# A nanobody interface with a hemerythrin-like protein

The target was a hemerythrin-like domain-containing protein from Dactylosporangium.

Target sequence: MGDNRWMADVVDVIVTDHLRFETLLRALRDRSRPDLAAHRRHTLSELADLLVAHASAEESEVYPKLRELTGTDDHVEHGEDEHLDGHRRLLALLDVPDVESVAFDKALGKLANSLYHHLDEEERTLLNDALRLDPAVRQSLGDAWVAERDRLIALSCGSRAAVAALLPD

Starting nanobody, numbered sequentially along the chain: EVQLVESGGGVVQPGGSLRLSCAASGFTSSFKLAYWYRQAAGIERELIASISVGLPPDYVDSVKGRFTISRDNSENTMYLQMNSLRAEDTGLYYCATYTTSNNRLERVWGQGTLVTVSS

This is the structural model for those sequences.
Amino acid sequence: MGDNRWMADVVDVIVTDHLRFETLLRALRDRSRPDLAAHRRHTLSELADLLVAHASAEESEVYPKLRELTGTDDHVEHGEDEHLDGHRRLLALLDVPDVESVAFDKALGKLANSLYHHLDEEERTLLNDALRLDPAVRQSLGDAWVAERDRLIALSCGSRAAVAALLPD
Amino acid sequence: EVQLVESGGGVVQPGGSLRLSCAASGFTSSFKLAYWYRQAAGIERELIASISVGLPPDYVDSVKGRFTISRDNSENTMYLQMNSLRAEDTGLYYCATYTTSNNRLERVWGQGTLVTVSS
Repeated sequence: MGDNRWMADVVDVIVTDHLRFETLLRALRDRSRPDLAAHRRHTLSELADLLVAHASAEESEVYPKLRELTGTDDHVEHGEDEHLDGHRRLLALLDVPDVESVAFDKALGKLANSLYHHLDEEERTLLNDALRLDPAVRQSLGDAWVAERDRLIALSCGSRAAVAALLPD
Repeated sequence: EVQLVESGGGVVQPGGSLRLSCAASGFTSSFKLAYWYRQAAGIERELIASISVGLPPDYVDSVKGRFTISRDNSENTMYLQMNSLRAEDTGLYYCATYTTSNNRLERVWGQGTLVTVSS
């Protein structure tokens, strides 16, 4: 364990995950690999864990404080609705049995569109709301968000069963 | 106003190396998040590497093991060390970051530096 510990600004760590989503989506769209099926299954598993952990940690550790301290209930509610849509698209993708099929490519495109829309909107609304908070508050939120996100990833929170459980009947 | 200036592009033979630099000015804080994109002719710009505070560097598979992103916060400079270059690495390389100047989160791009890998 290193002796240096970075104090995590919530805006910086959330944006960094947004770049990681872009990387994983691009990796999923790359059909040029000779081991495409194994590559897609692995990358999808990583994306699913990250997407669920990222969104869930925002809803538990970040959004309540934004609502309380900045009064932006409509931004929080919209963000939560977009997380739900993302989970629906993720489940649809997880349910495609042949990861090399046209059906997989189509479901992937729908997930990618949903995610890019959400990430852009979050950066323009909720993350700007967070920038109105004192730097010390942002660091506290960042530390809490990172801890919860990493905890959920370690629990494989993006399994098909776990994602299905996040959706209302 | 945040500005990014890339340098270090040029012509190199396959198997060669180049080190790209991205110098930032106008920041009110350390250069925390940085990334490189590349754009080959006729293709959309693609993210190839990223580095941030609190997370390890990340790379697309096509450059993993050959390229290394790093930064020097004391000089507000980011680097991309490119080794074992291939013809398919030819393209315009852009650095990018986010800024929080004026309490707004905005993406900032450099103008790009050209890398040509040819015999």

All structures and outcomes here were computed from models of the interface, and none was measured.

## CDR2 and CDR3 against the target's helices

The first trial put aspartate in place of Ser52 in the binder's CDR2, and predicted binding was weaker. The serine had rested against target Thr16, whereas the variant could not be placed with confidence. A larger, charged group may have fitted poorly there. The starting design remained the template, meaning the best design so far, on which each trial was built.

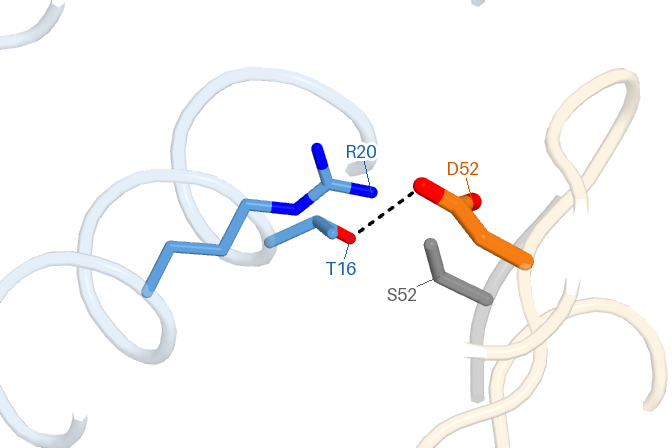
Aspartate (orange) in place of binder Ser52 (gray), with target Thr16 and Arg20 in blue. In every panel, a dashed line is a polar contact in that particular model; some don't hold up in repeat predictions, and the text doesn't count them.

Tryptophan in place of Asn103, in CDR3, left predicted binding about the same. The asparagine had only grazed target Asn128 and Leu131, and the indole settled onto Leu131. Binder Lys32 also gained contact with target Asp12, but binder Leu105 lost target Val11, perhaps an even trade. The substitution was not kept.

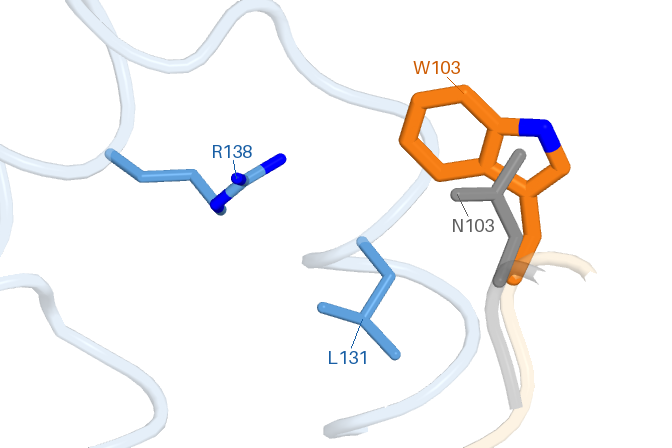
Tryptophan in place of binder Asn103, with target Leu131 and Arg138.

Alanine in place of Thr100, also in CDR3, came out level in the prediction and was set aside. Both side chains touched target Leu131, suggesting that the hydroxyl was dispensable. New salt bridges, from binder Lys32 to target Asp9 and binder Arg107 to target Glu22, brought no evident benefit.

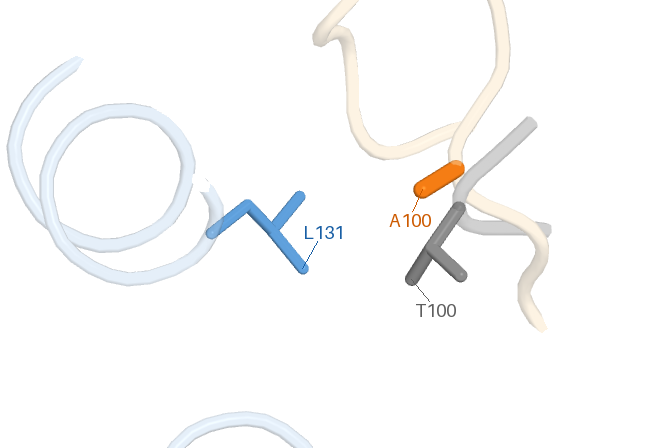
Alanine in place of binder Thr100, with target Leu131.

The next trial combined arginine in place of Lys32, in CDR1, with aspartate in place of Ser52, and came out behind in the prediction. The lysine had brushed target Asp12 and the serine had met Thr16, but the variant had no reliable pose. This resembled the result for aspartate alone and said little about arginine.

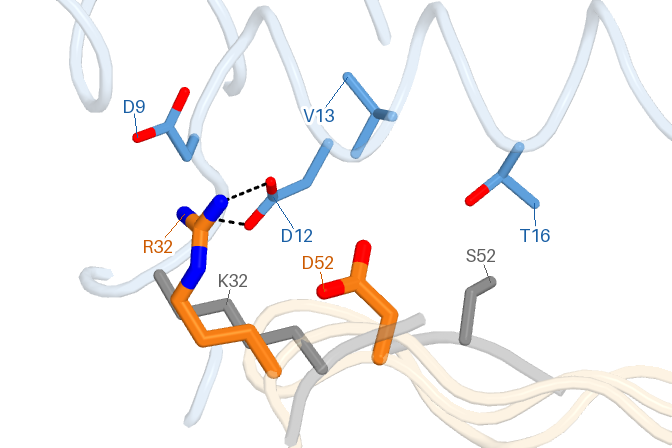
Arginine in place of binder Lys32 and aspartate in place of Ser52, with target Asp9, Asp12, Val13 and Thr16.

With proline in place of Thr100, predicted binding was far weaker. The threonine had lain against target Leu131, and now no convincing complex emerged. Since alanine had been tolerated, the likely trouble was proline's ring, which restricts the backbone and removes its amide hydrogen.

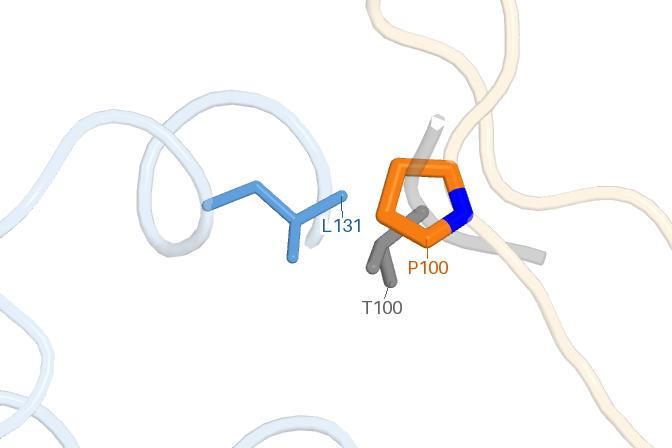
Proline in place of binder Thr100, with target Leu131.

## Around target Asp12, Val15 and Arg20

Glycine in place of Asp58, in CDR2, was predicted to impair binding severely. The aspartate had formed a salt bridge with target Arg20, and without it the binder's position became uncertain. Both the missing side chain and a looser backbone could have contributed.

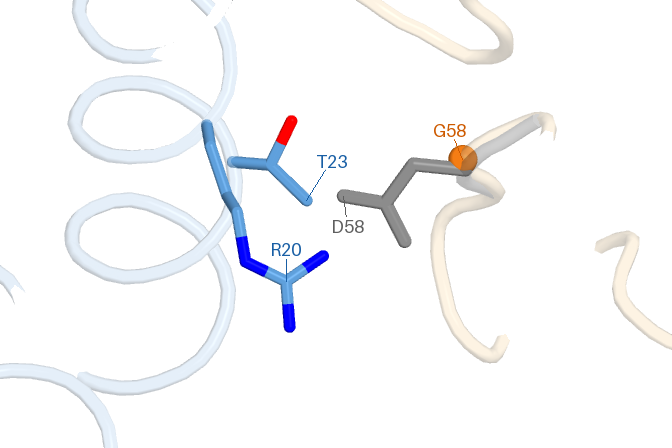
Glycine in place of binder Asp58, overlaid on the template's pose, with target Arg20 and Thr23.

Arginine in place of Lys32, this time alone, was predicted to improve binding. Where lysine had scarcely reached target Asp12, arginine formed salt bridges with both Asp9 and Asp12. Its long side chain and broad guanidinium group probably suited spanning the two carboxylates. This variant became the template.

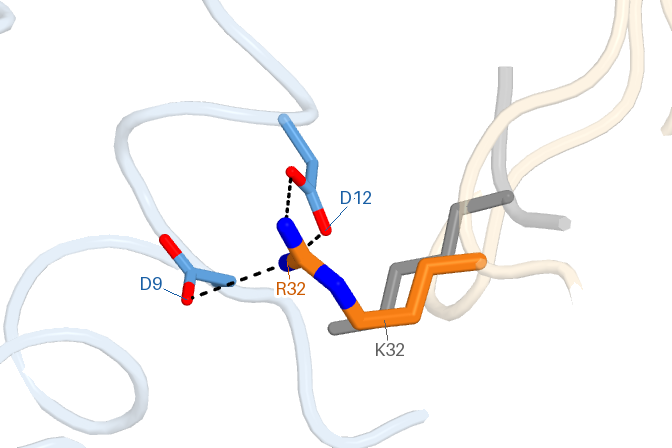
Arginine in place of binder Lys32, with target Asp9 and Asp12.

Arginine in place of Leu55, in CDR2, together with tyrosine in place of Asn103, made no appreciable difference to predicted binding. The leucine had covered target Val13 and Thr16, while the arginine sat near the like charge of target Arg149. The tyrosine lay against target Leu131 and Arg132, and binder Glu46 gained a salt bridge to target Arg26. Gains and penalties may have cancelled, and neither substitution was kept.

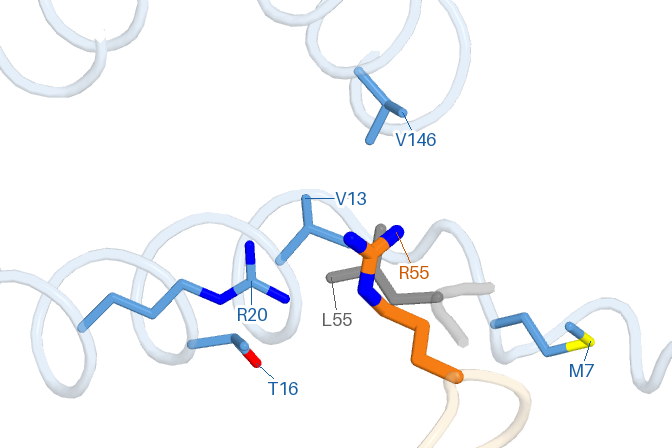
Arginine in place of binder Leu55, with target Met7, Val13, Thr16, Arg20 and Val146.

Leucine in place of Tyr98, in CDR3, came out ahead in the prediction and joined Arg32 in the template. Both residues contacted target Val15, and a compact aliphatic group may have fitted it better. The contacts did not really explain the gain, however: binder Asp58 lost its salt bridge to target Arg20, and binder Arg32 came close to target Arg138.

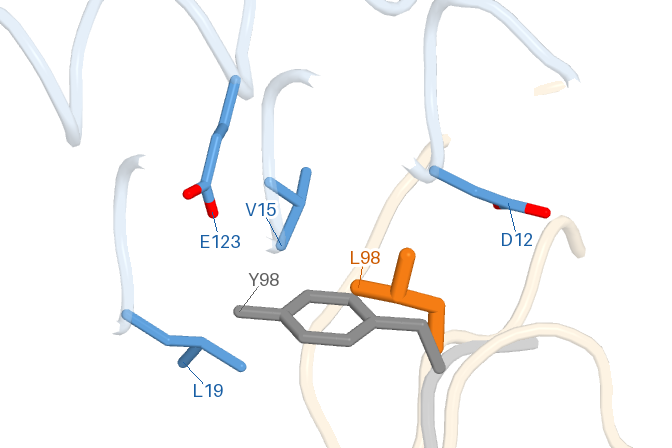
Leucine in place of binder Tyr98, with target Asp12, Val15, Leu19 and Glu123.

## CDR3 and the surface from target Glu123 to Leu131

Asparagine in place of Thr100 made predicted binding much weaker. It still met target Leu131, but the binder shifted. Binder Leu33 left target Leu19, and the framework lost a hydrogen bond from Tyr37 to target Glu22 and a salt bridge from Glu44 to target Arg29. A polar amide presumably suited Leu131 less well than the methyl group of threonine or alanine.

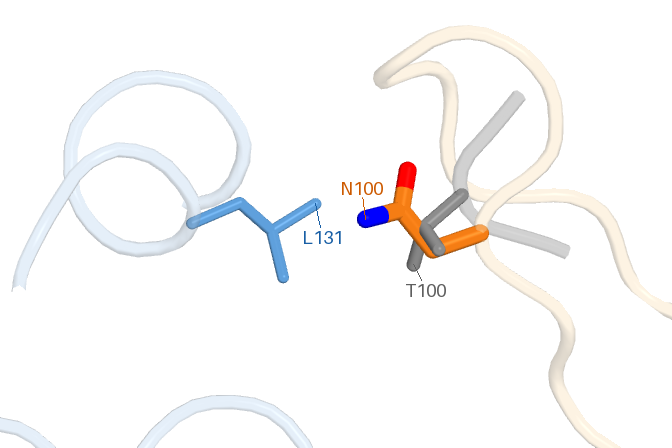
Asparagine in place of binder Thr100, with target Leu131.

Predicted binding was essentially unchanged by asparagine in place of Arg104. Either residue only skimmed target Asn128, so this side chain apparently contributed little. The template kept its arginine.

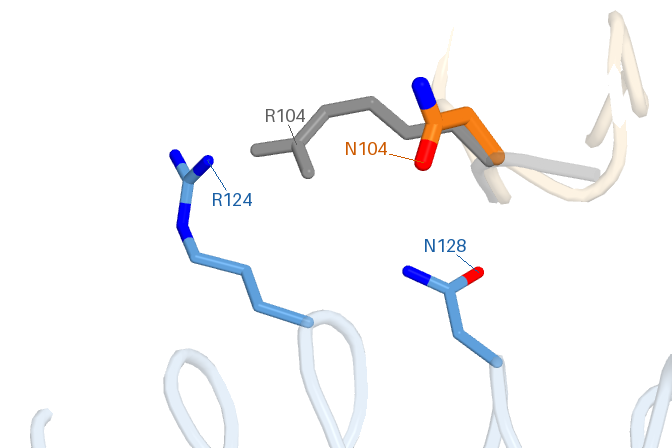
Asparagine in place of binder Arg104, with target Arg124 and Asn128.

Lysine in place of Arg107 came out far behind in the prediction. The arginine had made salt bridges to target Glu22 and Glu123, and the lysine variant found no dependable pose. Positive charge alone seemed insufficient, probably because lysine lacks arginine's reach and its spread of hydrogen-bond donors.

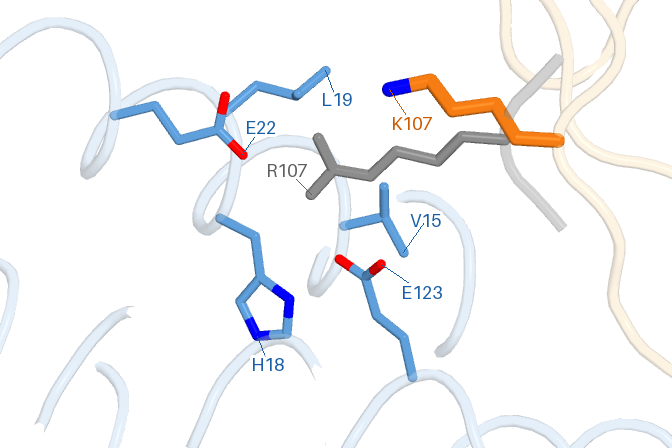
Lysine in place of binder Arg107, with target Val15, His18, Leu19, Glu22 and Glu123.

A trial with glycine in place of Leu55 and phenylalanine in place of Arg107 was predicted to impair binding greatly. It removed both the leucine that touched target Val13 and the charge that paired with the two glutamates, and the complex could not be modelled confidently. The damage could not be apportioned between the two.

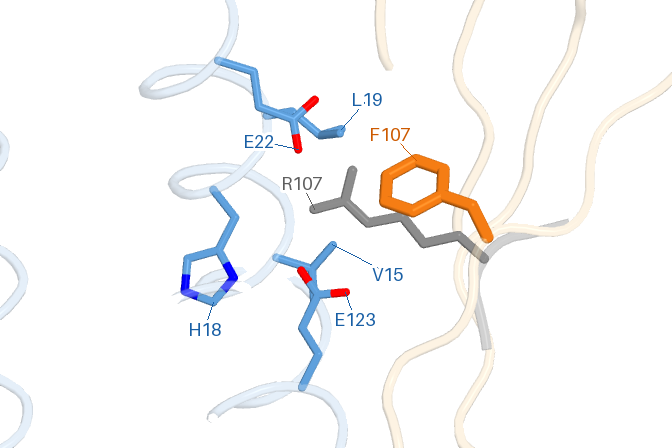
Phenylalanine in place of binder Arg107, overlaid on the template's pose, with target Val15, His18, Leu19, Glu22 and Glu123.

Arginine in place of Leu105 gave far weaker predicted binding. The leucine had nestled among target Val11, Glu123, Leu127 and Leu131, with its backbone hydrogen-bonded to Asn128. Arginine retained only Val11, and the binder moved. This largely nonpolar patch was probably a poor home for a charge, and the template stood.

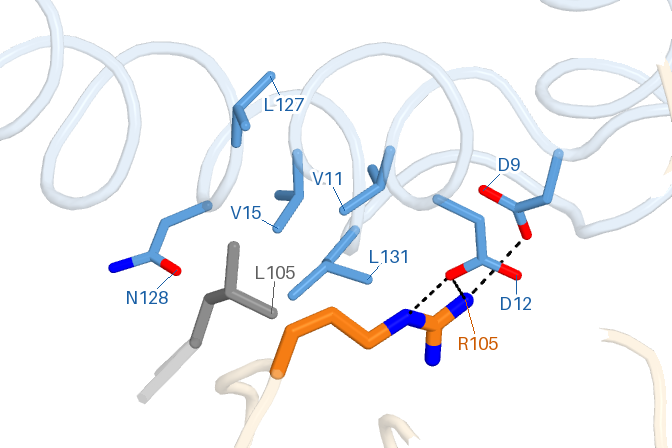
Arginine in place of binder Leu105, with target residues including Val11, Leu127, Asn128 and Leu131.

## The loops around target Thr16

With valine in place of Leu33, in CDR1, and tyrosine in place of Asn103, predicted binding was stronger. The leucine had contacted target Val15 and Leu19, whereas the shorter valine met Asp12. The tyrosine turned a glancing contact with target Leu131 into real packing. Binder Tyr35 and Ser52 closed onto target Thr16, Tyr35 with a hydrogen bond, and binder Arg32 no longer sat near target Arg138, although binder Tyr37 lost its hydrogen bond to target Glu22. The smaller residue may have let the binder settle against the helix, but neither substitution was tested alone. Both entered the template.

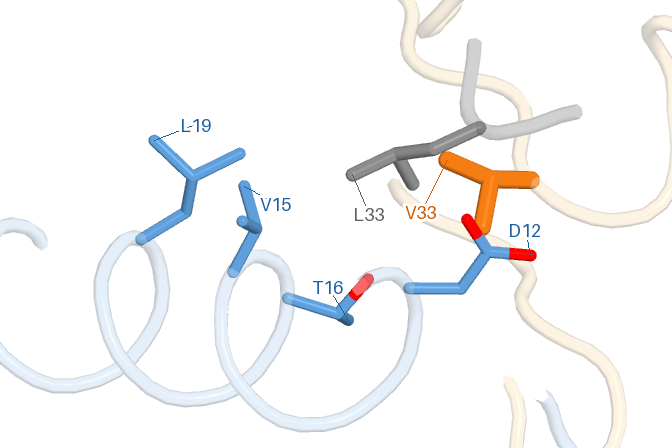
Valine in place of binder Leu33, with target Asp12, Val15, Thr16 and Leu19.

Glycine in place of Asp58, tried on this template, fell far behind in the prediction. Here the aspartate had both leaned on target Arg20 and paired with its charge, and the variant had no trustworthy pose. Because the Leu98 design had improved while losing that salt bridge, glycine's cost may also have involved packing or loop shape.

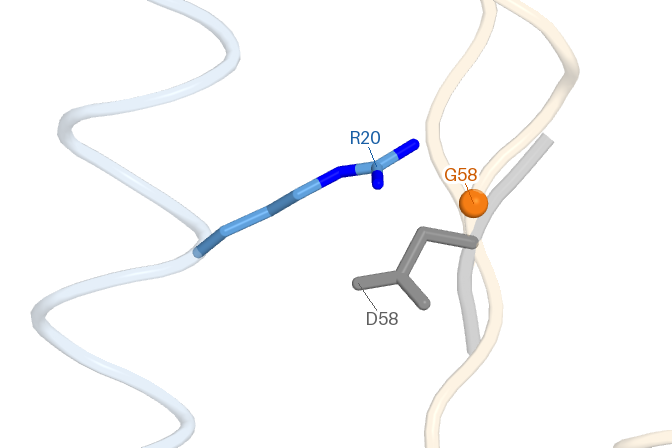
Glycine in place of binder Asp58, with target Arg20.

Aspartate in place of Gly54 with glycine in place of Leu55 weakened predicted binding sharply. Position 54 stayed peripheral, exchanging faint contacts with target Ala8 and Val146 for one with Met7. Position 55 lost its hold on target Val13 and Thr16, the pose shifted, and binder Ser52 also left Thr16. Lost leucine packing was a plausible cause, though replacing Gly54 could itself have strained CDR2.

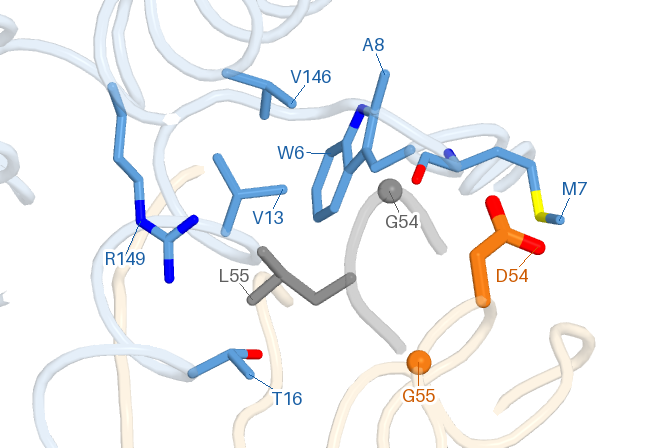
Aspartate in place of binder Gly54 and glycine in place of Leu55, with target residues including Met7, Ala8, Val13, Thr16 and Val146.

Tyrosine in place of Ser52 was predicted to impair binding heavily. Serine had fitted against target Thr16, and with the ring there the binder could not be positioned reliably. Taken with the aspartate result, this suggested room for only a small side chain.

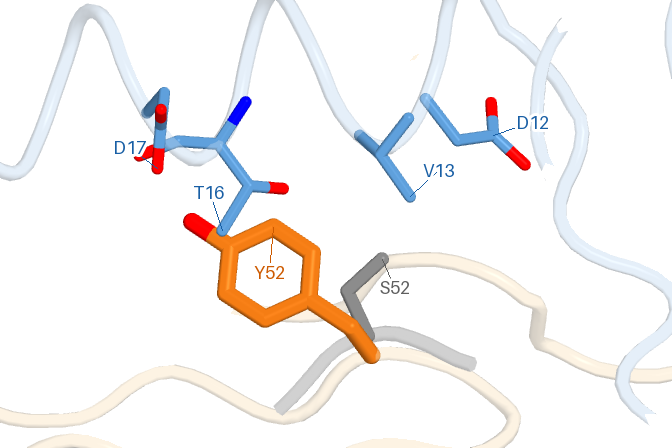
Tyrosine in place of binder Ser52, overlaid on the template's pose, with target Asp12, Val13, Thr16 and Asp17.

## The interface as a whole

The best design carried Arg32, Val33, Leu98 and Tyr103. Its interface was modelled with confidence, and its predicted binding was far stronger than that of the starting nanobody.

Final sequence: EVQLVESGGGVVQPGGSLRLSCAASGFTSSFRVAYWYRQAAGIERELIASISVGLPPDYVDSVKGRFTISRDNSENTMYLQMNSLRAEDTGLYYCATLTTSNYRLERVWGQGTLVTVSS

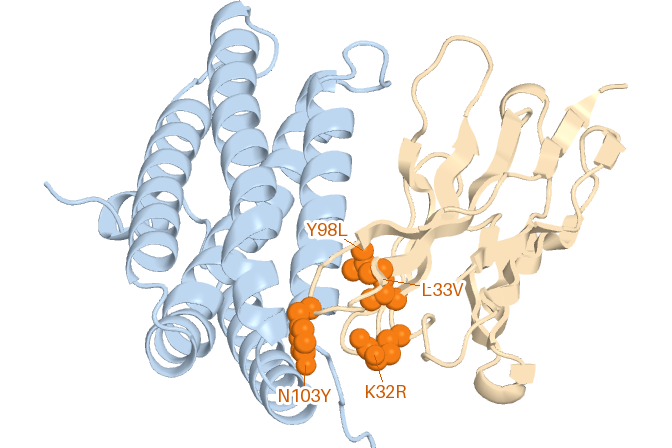
The final complex, with the target pale blue, the binder pale orange and the side chains that differ from the start as orange spheres.

Against this target, the predictions favored arginine facing acidic residues: binder position 32 at target Asp9 and Asp12, and position 107 at Glu123. Lysine did less well at both. They favored leucine at binder position 98 on target Val15, and at 105 on the patch around Val11 and Leu127. Target Leu131 accepted threonine or alanine at binder position 100 and an aromatic ring at 103, though the ring came with a gain only alongside Val33.

Around target Thr16 and Arg20, the preferred binder kept a small Ser52, a nonpolar Leu55 and an acidic Asp58, with Tyr35, never varied, supplying a hydrogen bond. The predictions argued against bulk or negative charge at 52, glycine at 58, proline or asparagine at 100, and arginine at 105. Glycine at 55 also looked unfavorable, although it was only tried with other substitutions.